Side-chain changes in a minibinder directed at LSm1

The starting design was a 67-residue minibinder, modelled with its first strand and second helix lying against the U6 snRNA-associated Sm-like protein LSm1 from Chlorophyta. All structures and binding effects described here, however plausible, were computed and not measured.

Target sequence: MAAVPLGAGAGAPPAPPQLDYPPPGTALVEELDKKLLIQLRDGRKIIGVLRSFDQFANLVLEEAVERIIVGAQYSDIPLGMYLLRGENLVLMGQLDPNHEAPPGMRLVAEPVIREALRAEREEARLRGTMRARFDFLEME

Starting binder: PNLGFYIFFNGDFVYPKDSEQNKKFYKQAKKEIKKLKKEGKTEDAEILEMVLEVMEIYFPEELKDLQ

Predicted complex (target, then binder):
């Protein structure tokens, strides 16, 4: 029997009370010991091996790096063991072990990617365009 | 060779499992971003834009004709 509460979605047909969408934390058992790519709400990308999680999708990663991507360049900055809060997760997925690098991108050293990032932000500021997320819409 | 992504948006959990589902999600998300902006839900739109950016980075050939 499909038993969705009548107030769920305007005019939607009923569905079972046990929906097909488990809480995110219960889906993570299959991801234990896998190398994951994680997009955070603050814009950072984290890559690491999932060692633990809880029902709120708070995660502990080992051998974690921050992946910084600017144009066709990227760098992976070591973080070590890294705890992240589930409320900051936007996206999570396994990296293909045969294609860990972003397609078509060149690995560069940390100082190179840091300078590229600085230059990208300066160009955006001079054009009067800033990502709304980072400046909280306080662009002049 | 496609990687499945768990996408966390507005308390929802979405898991495109293959290239066809990735493309379908991408098209639908572009429409949803426009709707969210019209509704004044700019934070939600920005989060969904981050999801699409990641997809464009990791599946560029797959999404080439949809960009």
């Amino acid at each position: 029997m499909a038993a969705v509460p009548l107030g769920a979605g305007a005019g939607a047909p009923p569905a079972p009370p046990q929906l097909d969408y488990p809480p995110p934390g219960t889906a993570l058992v299959e991801e234990l010991d896998k190398k994951l790519l994680i997009q955070l709400r603050d814009g950072r990308k984290i890559i690491g091996v999932l060692r633990s999680f809880d029902q709120f999708a708070n995660l502990v990663l080992e051998e974690a790096v921050e992946r910084i991507i600017v144009g066709a360049q990227y760098s992976d900055i070591p973080l070590g063991m890294y705890l992240l809060r589930g409320e900051n997760l936007v996206l999570m997925g396994q990296l293909d072990p045969n294609h860990e690098a972003p397609p078509g991108m060149r690995l560069v050293a940390e100082p190179v990617i840091r300078e590229a990032l600085r230059a990208e932000r300066e160009e955006a500021r001079l054009r009067g365009t800033m990502r709304a997320r980072f400046d909280f819409l306080e662009m002049e | 060779p496609n990687l499945g992504f768990y996408i966390f948006f507005n308390g929802d959990f979405v898991y495109p499992k293959d290239s066809e589902q990735n493309k379908k999600f991408y098209k639908q998300a572009k429409k949803e971003i426009k709707k969210l902006k019209k509704e004044g839900k700019t934070e939600d739109a920005e989060i969904l834009e981050m999801v699409l950016e990641v997809m464009e980075i990791y599946f560029p050939e797959e999404l080439k004709d949809l960009q």

The binder's first strand paired with a target strand, forming backbone hydrogen bonds from Tyr6 to Met92 and from Phe8 to Val90. Along the binder's second helix, Ile47, Met50, Val51, Val54, Ile57 and Tyr58 covered a surface that included the target's Leu37, Gln39, Arg41 and Leu91. Each mutant was compared with its parent, the best design up to that point.

Isoleucine in place of Val14 was predicted to be highly advantageous. Neither residue at this site, in the binder's second strand, made steady contact with the target, so direct contacts did not explain the gain. The pose shifted, and the extra methylene may have acted through packing within the binder. This mutant became the parent.

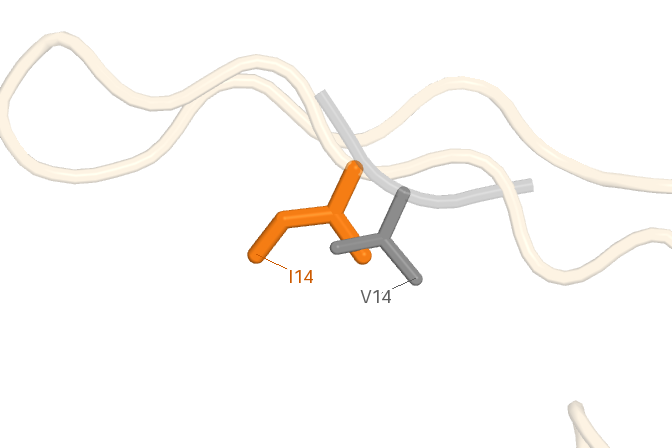
Isoleucine in place of Val14, with no target residue near enough to draw; close-ups show old side chains in gray, new ones in orange and target residues in blue. The close-ups each come from a single predicted structure, whose polar contacts are dashed; the discussion ignores those that don't recur across predictions.

Histidine in place of Phe5 came out far behind in the prediction. From the loop preceding the first strand, the phenyl ring had rested on the target's Leu91 and Gly93, whereas the mutant could not be placed reliably. A smaller, polar ring was probably a poor cover for this nonpolar patch.

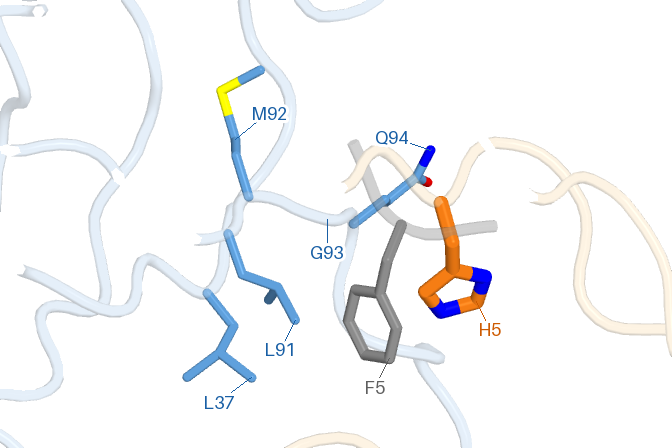
Histidine in place of Phe5, laid onto the parent's pose, with target Leu37, Leu91 and Gly93.

Isoleucine in place of Leu3, together with glutamate in place of Phe8, was predicted to be severely damaging, and no dependable pose emerged. Binder Leu3 had only grazed the target's Gln94, but Phe8 had lain against its Pro24, Leu89, Val90 and Met92. Burying a carboxylate there would be costly, although this mutant alone could not separate the changes.

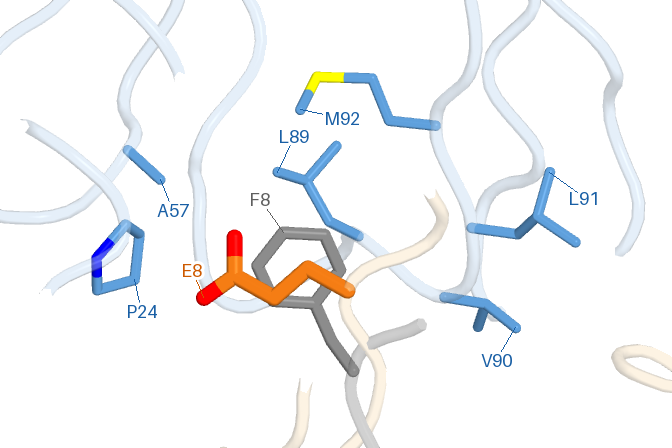
Glutamate in place of Phe8, laid onto the parent's pose, with target Pro24, Leu89, Val90 and Met92.

With tryptophan in place of Tyr58, the design fell far behind in the prediction and its placement became uncertain. The tyrosine had sat against the target's Leu37, Leu95 and Pro102 while hydrogen bonding to Arg67. The indole lacked that hydroxyl and may have been too broad for the site.

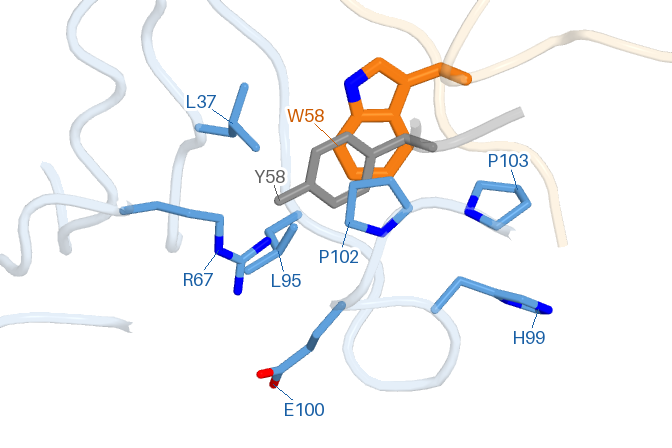
Tryptophan in place of Tyr58, with target Leu37, Arg67, Leu95 and Pro102.

Alanine in place of Val51 was predicted to be damaging. The valine, in the second helix, had pressed on the target's Leu91, whereas alanine only brushed Val90 and Leu91. The pose shifted and binder Tyr15 met target Pro22, apparently without compensating for the lost hydrophobic bulk.

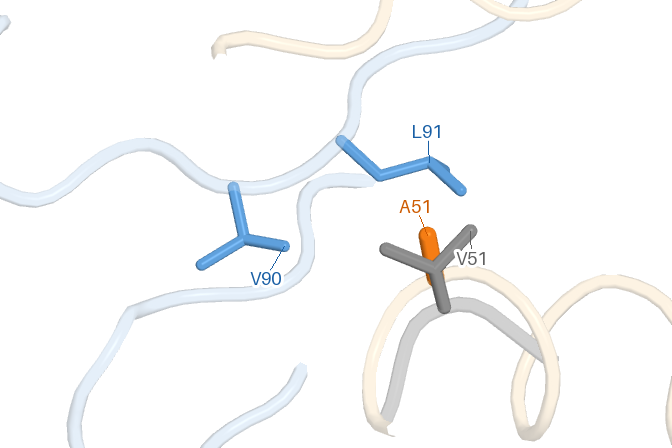
Alanine in place of Val51, with target Val90 and Leu91.

The mutant with valine in place of Phe8 and histidine in place of Tyr58 came out far behind in the prediction. It adopted a different pose, in which binder Val8 merely skimmed target Gln55 and His58 had no lasting contact. Both the strand pairing with target Val90 and the hydrogen bond to Arg67 disappeared, but the damage could not be assigned to either change.

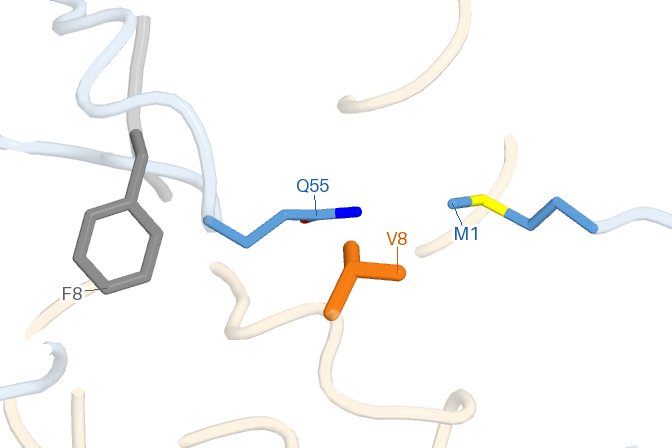
Valine in place of Phe8, with the parent laid onto the new pose and target Met1 and Gln55 drawn.

On its own, isoleucine in place of Leu3 was predicted to be tolerated. It lay against the target's Gln94, Leu95 and Asp96, more contact than leucine had made, yet brought no clear benefit and was not retained. This pointed to glutamate at binder position 8 as the cause of the earlier loss when the two were combined.

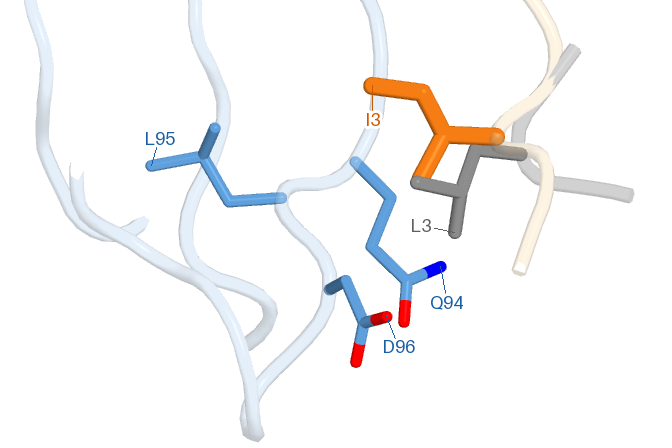
Isoleucine in place of Leu3, with target Gln94, Leu95 and Asp96.

Valine in place of Ile7 came out behind in the prediction. In the first strand, isoleucine had lightly touched the target's Val90 and Leu91, and valine kept only the slight contact with Val90. So small a difference suggested that packing within the binder might also have suffered.

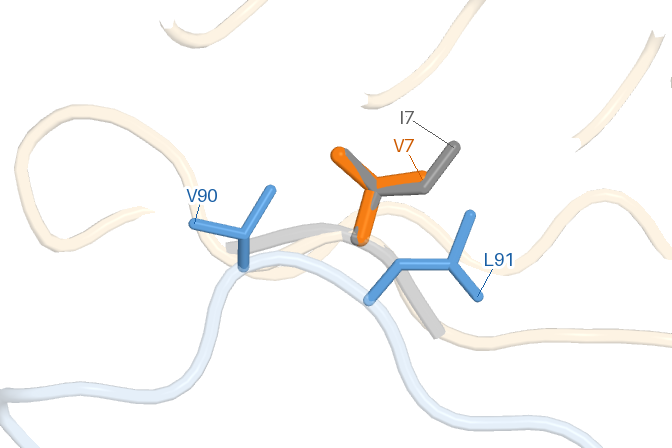
Valine in place of Ile7, with target Val90 and Leu91.

Threonine in place of Ile47 came out level with the parent in the prediction. This helix position kept its contact with the target's Val90 and lost that with Arg41. A smaller, more polar branched residue seemed sufficient, but the change was not carried forward.

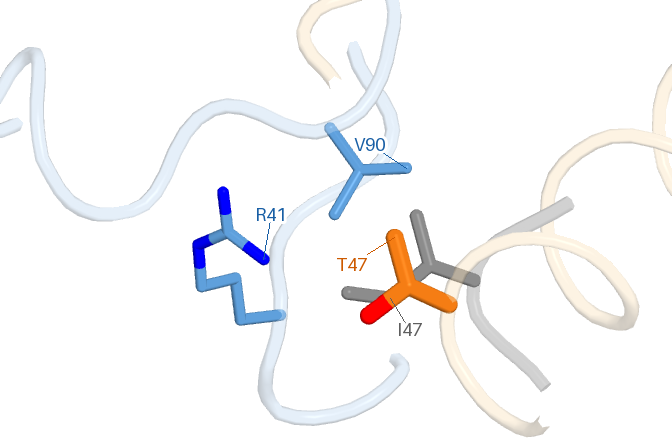
Threonine in place of Ile47, with target Arg41 and Val90.

Phenylalanine in place of Met50 was predicted to be very damaging. Methionine had lain along the target's Gln39 and Arg41, whereas the mutant found no credible position. A flexible chain could presumably fit between these long polar side chains where a rigid ring could not.

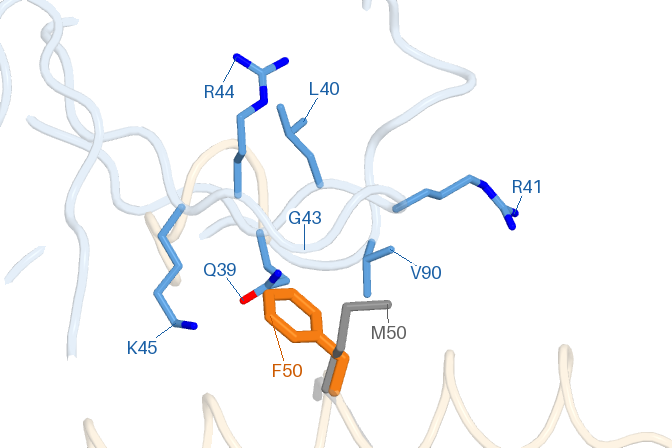
Phenylalanine in place of Met50, laid onto the parent's pose, with target Gln39 and Arg41.

Leucine in place of Phe13 came out ahead in the prediction. From the second strand, the ring had rested on the target's Pro24 and Ala27; leucine, in a shifted pose, only grazed Tyr21, Pro22 and Pro24. Lighter contact did not explain the gain, though losing the ring may have let the binder settle better. This mutant, which kept Ile14, became the parent.

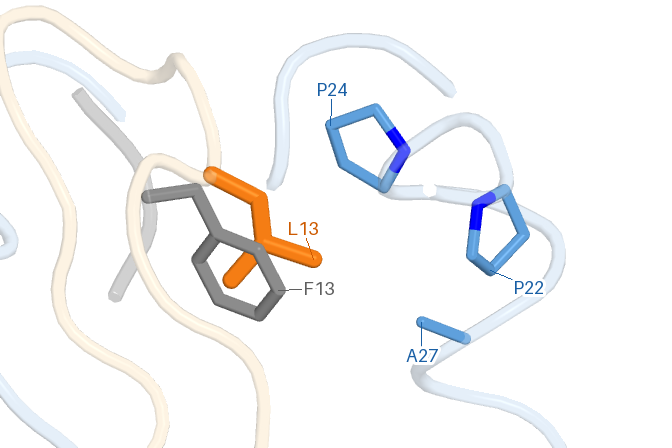
Leucine in place of Phe13, with target Pro22, Pro24 and Ala27.

Glycine in place of Tyr6, combined with leucine in place of Lys41, was predicted to be strongly damaging and left the pose unresolved. Tyr6 had lain against the target's Glu31 and Met92, hydrogen bonding to the former and pairing backbones with the latter, while the binder's loop residue Lys41 had no steady contact. Glycine would remove the ring and could loosen the strand, making it the likelier cause, but it was not tested alone.

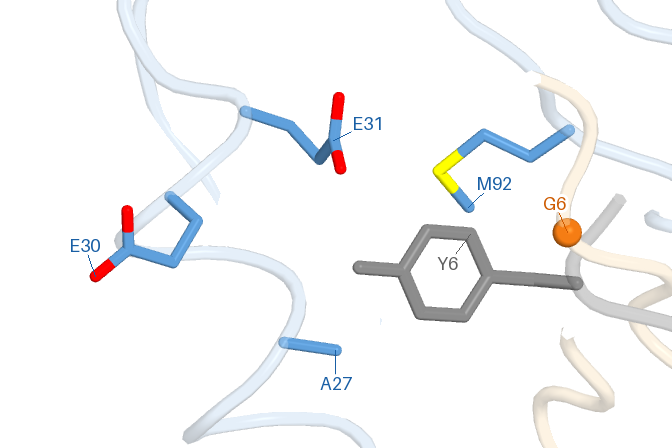
Glycine in place of Tyr6, with target Ala27, Glu31 and Met92.

Methionine in place of both Leu3 and Leu13 was predicted to be advantageous. The pose shifted, and binder Met3 reached the target's Gln94 and Asp96, where the parent's leucine had made no stable contact. Binder Met13 traded light touches on target Tyr21, Pro22 and Pro24 for a firmer seat on Ala27. Either flexible chain could have contributed, and both passed into the new parent.

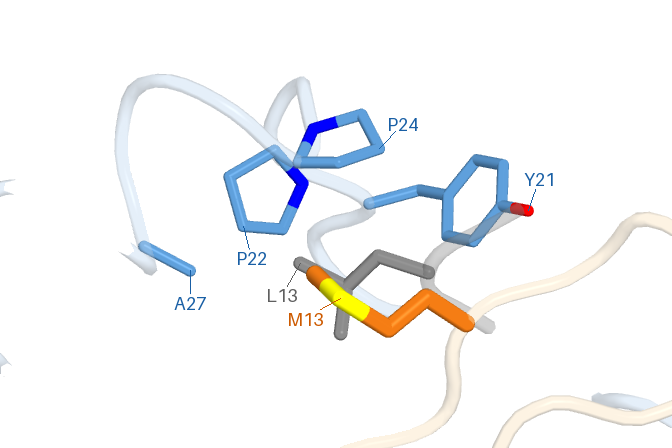
Methionine in place of Leu13, with target Tyr21, Pro22, Pro24 and Ala27.

Tyrosine in place of Ile7 came out far behind in the prediction. Like isoleucine, it only skimmed the target's Val90 and Leu91, although the pose shifted and binder Tyr6 gained packing against target Glu31. These contacts did not account for the loss. Since valine had also been unfavorable, the position appeared to require a close fit, perhaps within the binder itself.

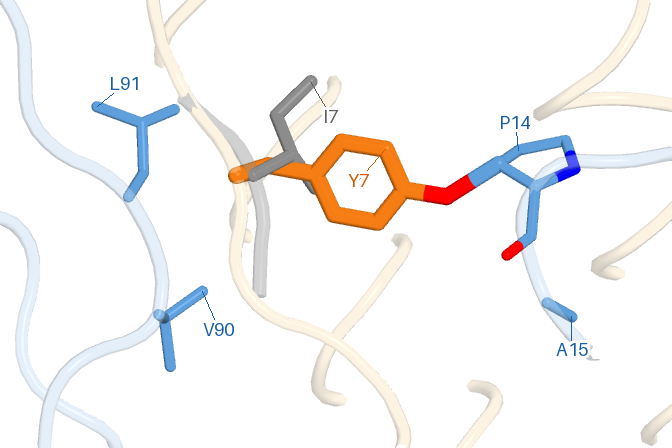
Tyrosine in place of Ile7, with target Val90 and Leu91.

Proline in place of Asp12 was predicted to be highly damaging. Neither residue steadily touched the target, but proline restricts the backbone and lacks an amide hydrogen, so it may have distorted the second strand. In the shifted pose, binder Tyr6 gained contact with target Leu28 and Glu31, while Phe5 left target Leu37 and Gly93, and Ile47 left target Arg41.

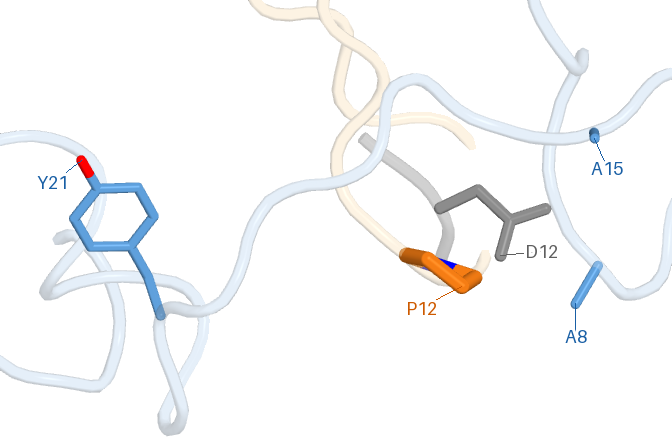
Proline in place of Asp12, with target Ala8, Ala15 and Tyr21.

Glutamine in place of Met3 was predicted to be tolerated. Contact with the target's Gln94 and Asp96 vanished, and in a shifted pose binder Phe5 reached target Met92. The methionine's contacts therefore seemed dispensable, but without a clear gain the parent was kept.

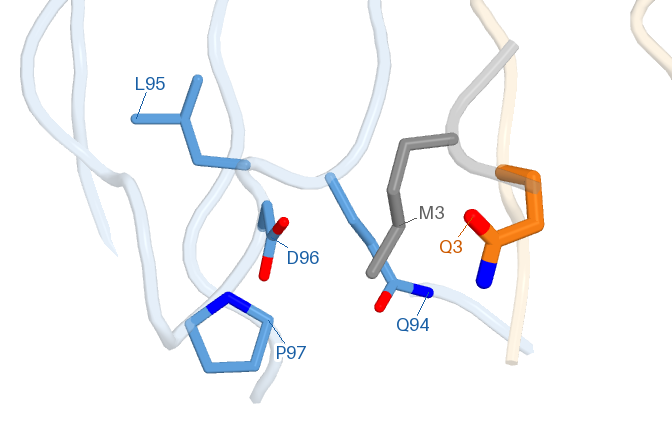
Glutamine in place of Met3, with target Gln94 and Asp96.

The best design carried methionine in place of Leu3 and Phe13, and isoleucine in place of Val14. It came out far ahead of the start in the prediction, with a confidently modelled interface.

Final binder: PNMGFYIFFNGDMIYPKDSEQNKKFYKQAKKEIKKLKKEGKTEDAEILEMVLEVMEIYFPEELKDLQ

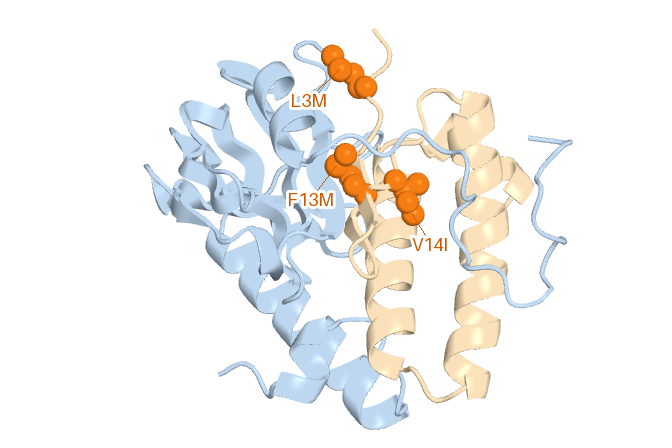
The final complex, with the target in pale blue, the binder in pale orange and side chains differing from the start as orange spheres.

The predictions favored a binder strand paired with the target's Val90 and Met92, with Phe5 and Phe8 covering the adjacent nonpolar surface and, less certainly, Tyr6 bonding to target Glu31. In the binder's helix they favored flexible Met50 beside target Gln39 and Arg41, Val51 near target Leu91, and Tyr58 reaching target Arg67. Isoleucine was preferred at binder positions 7 and 14, and leucine or, in combination, methionine at 13, while positions 3 and 47 were permissive. They argued against polar replacements for Phe5 or Phe8, bulkier rings at 7, 50 or 58, smaller side chains at 7 or 51, and proline at 12.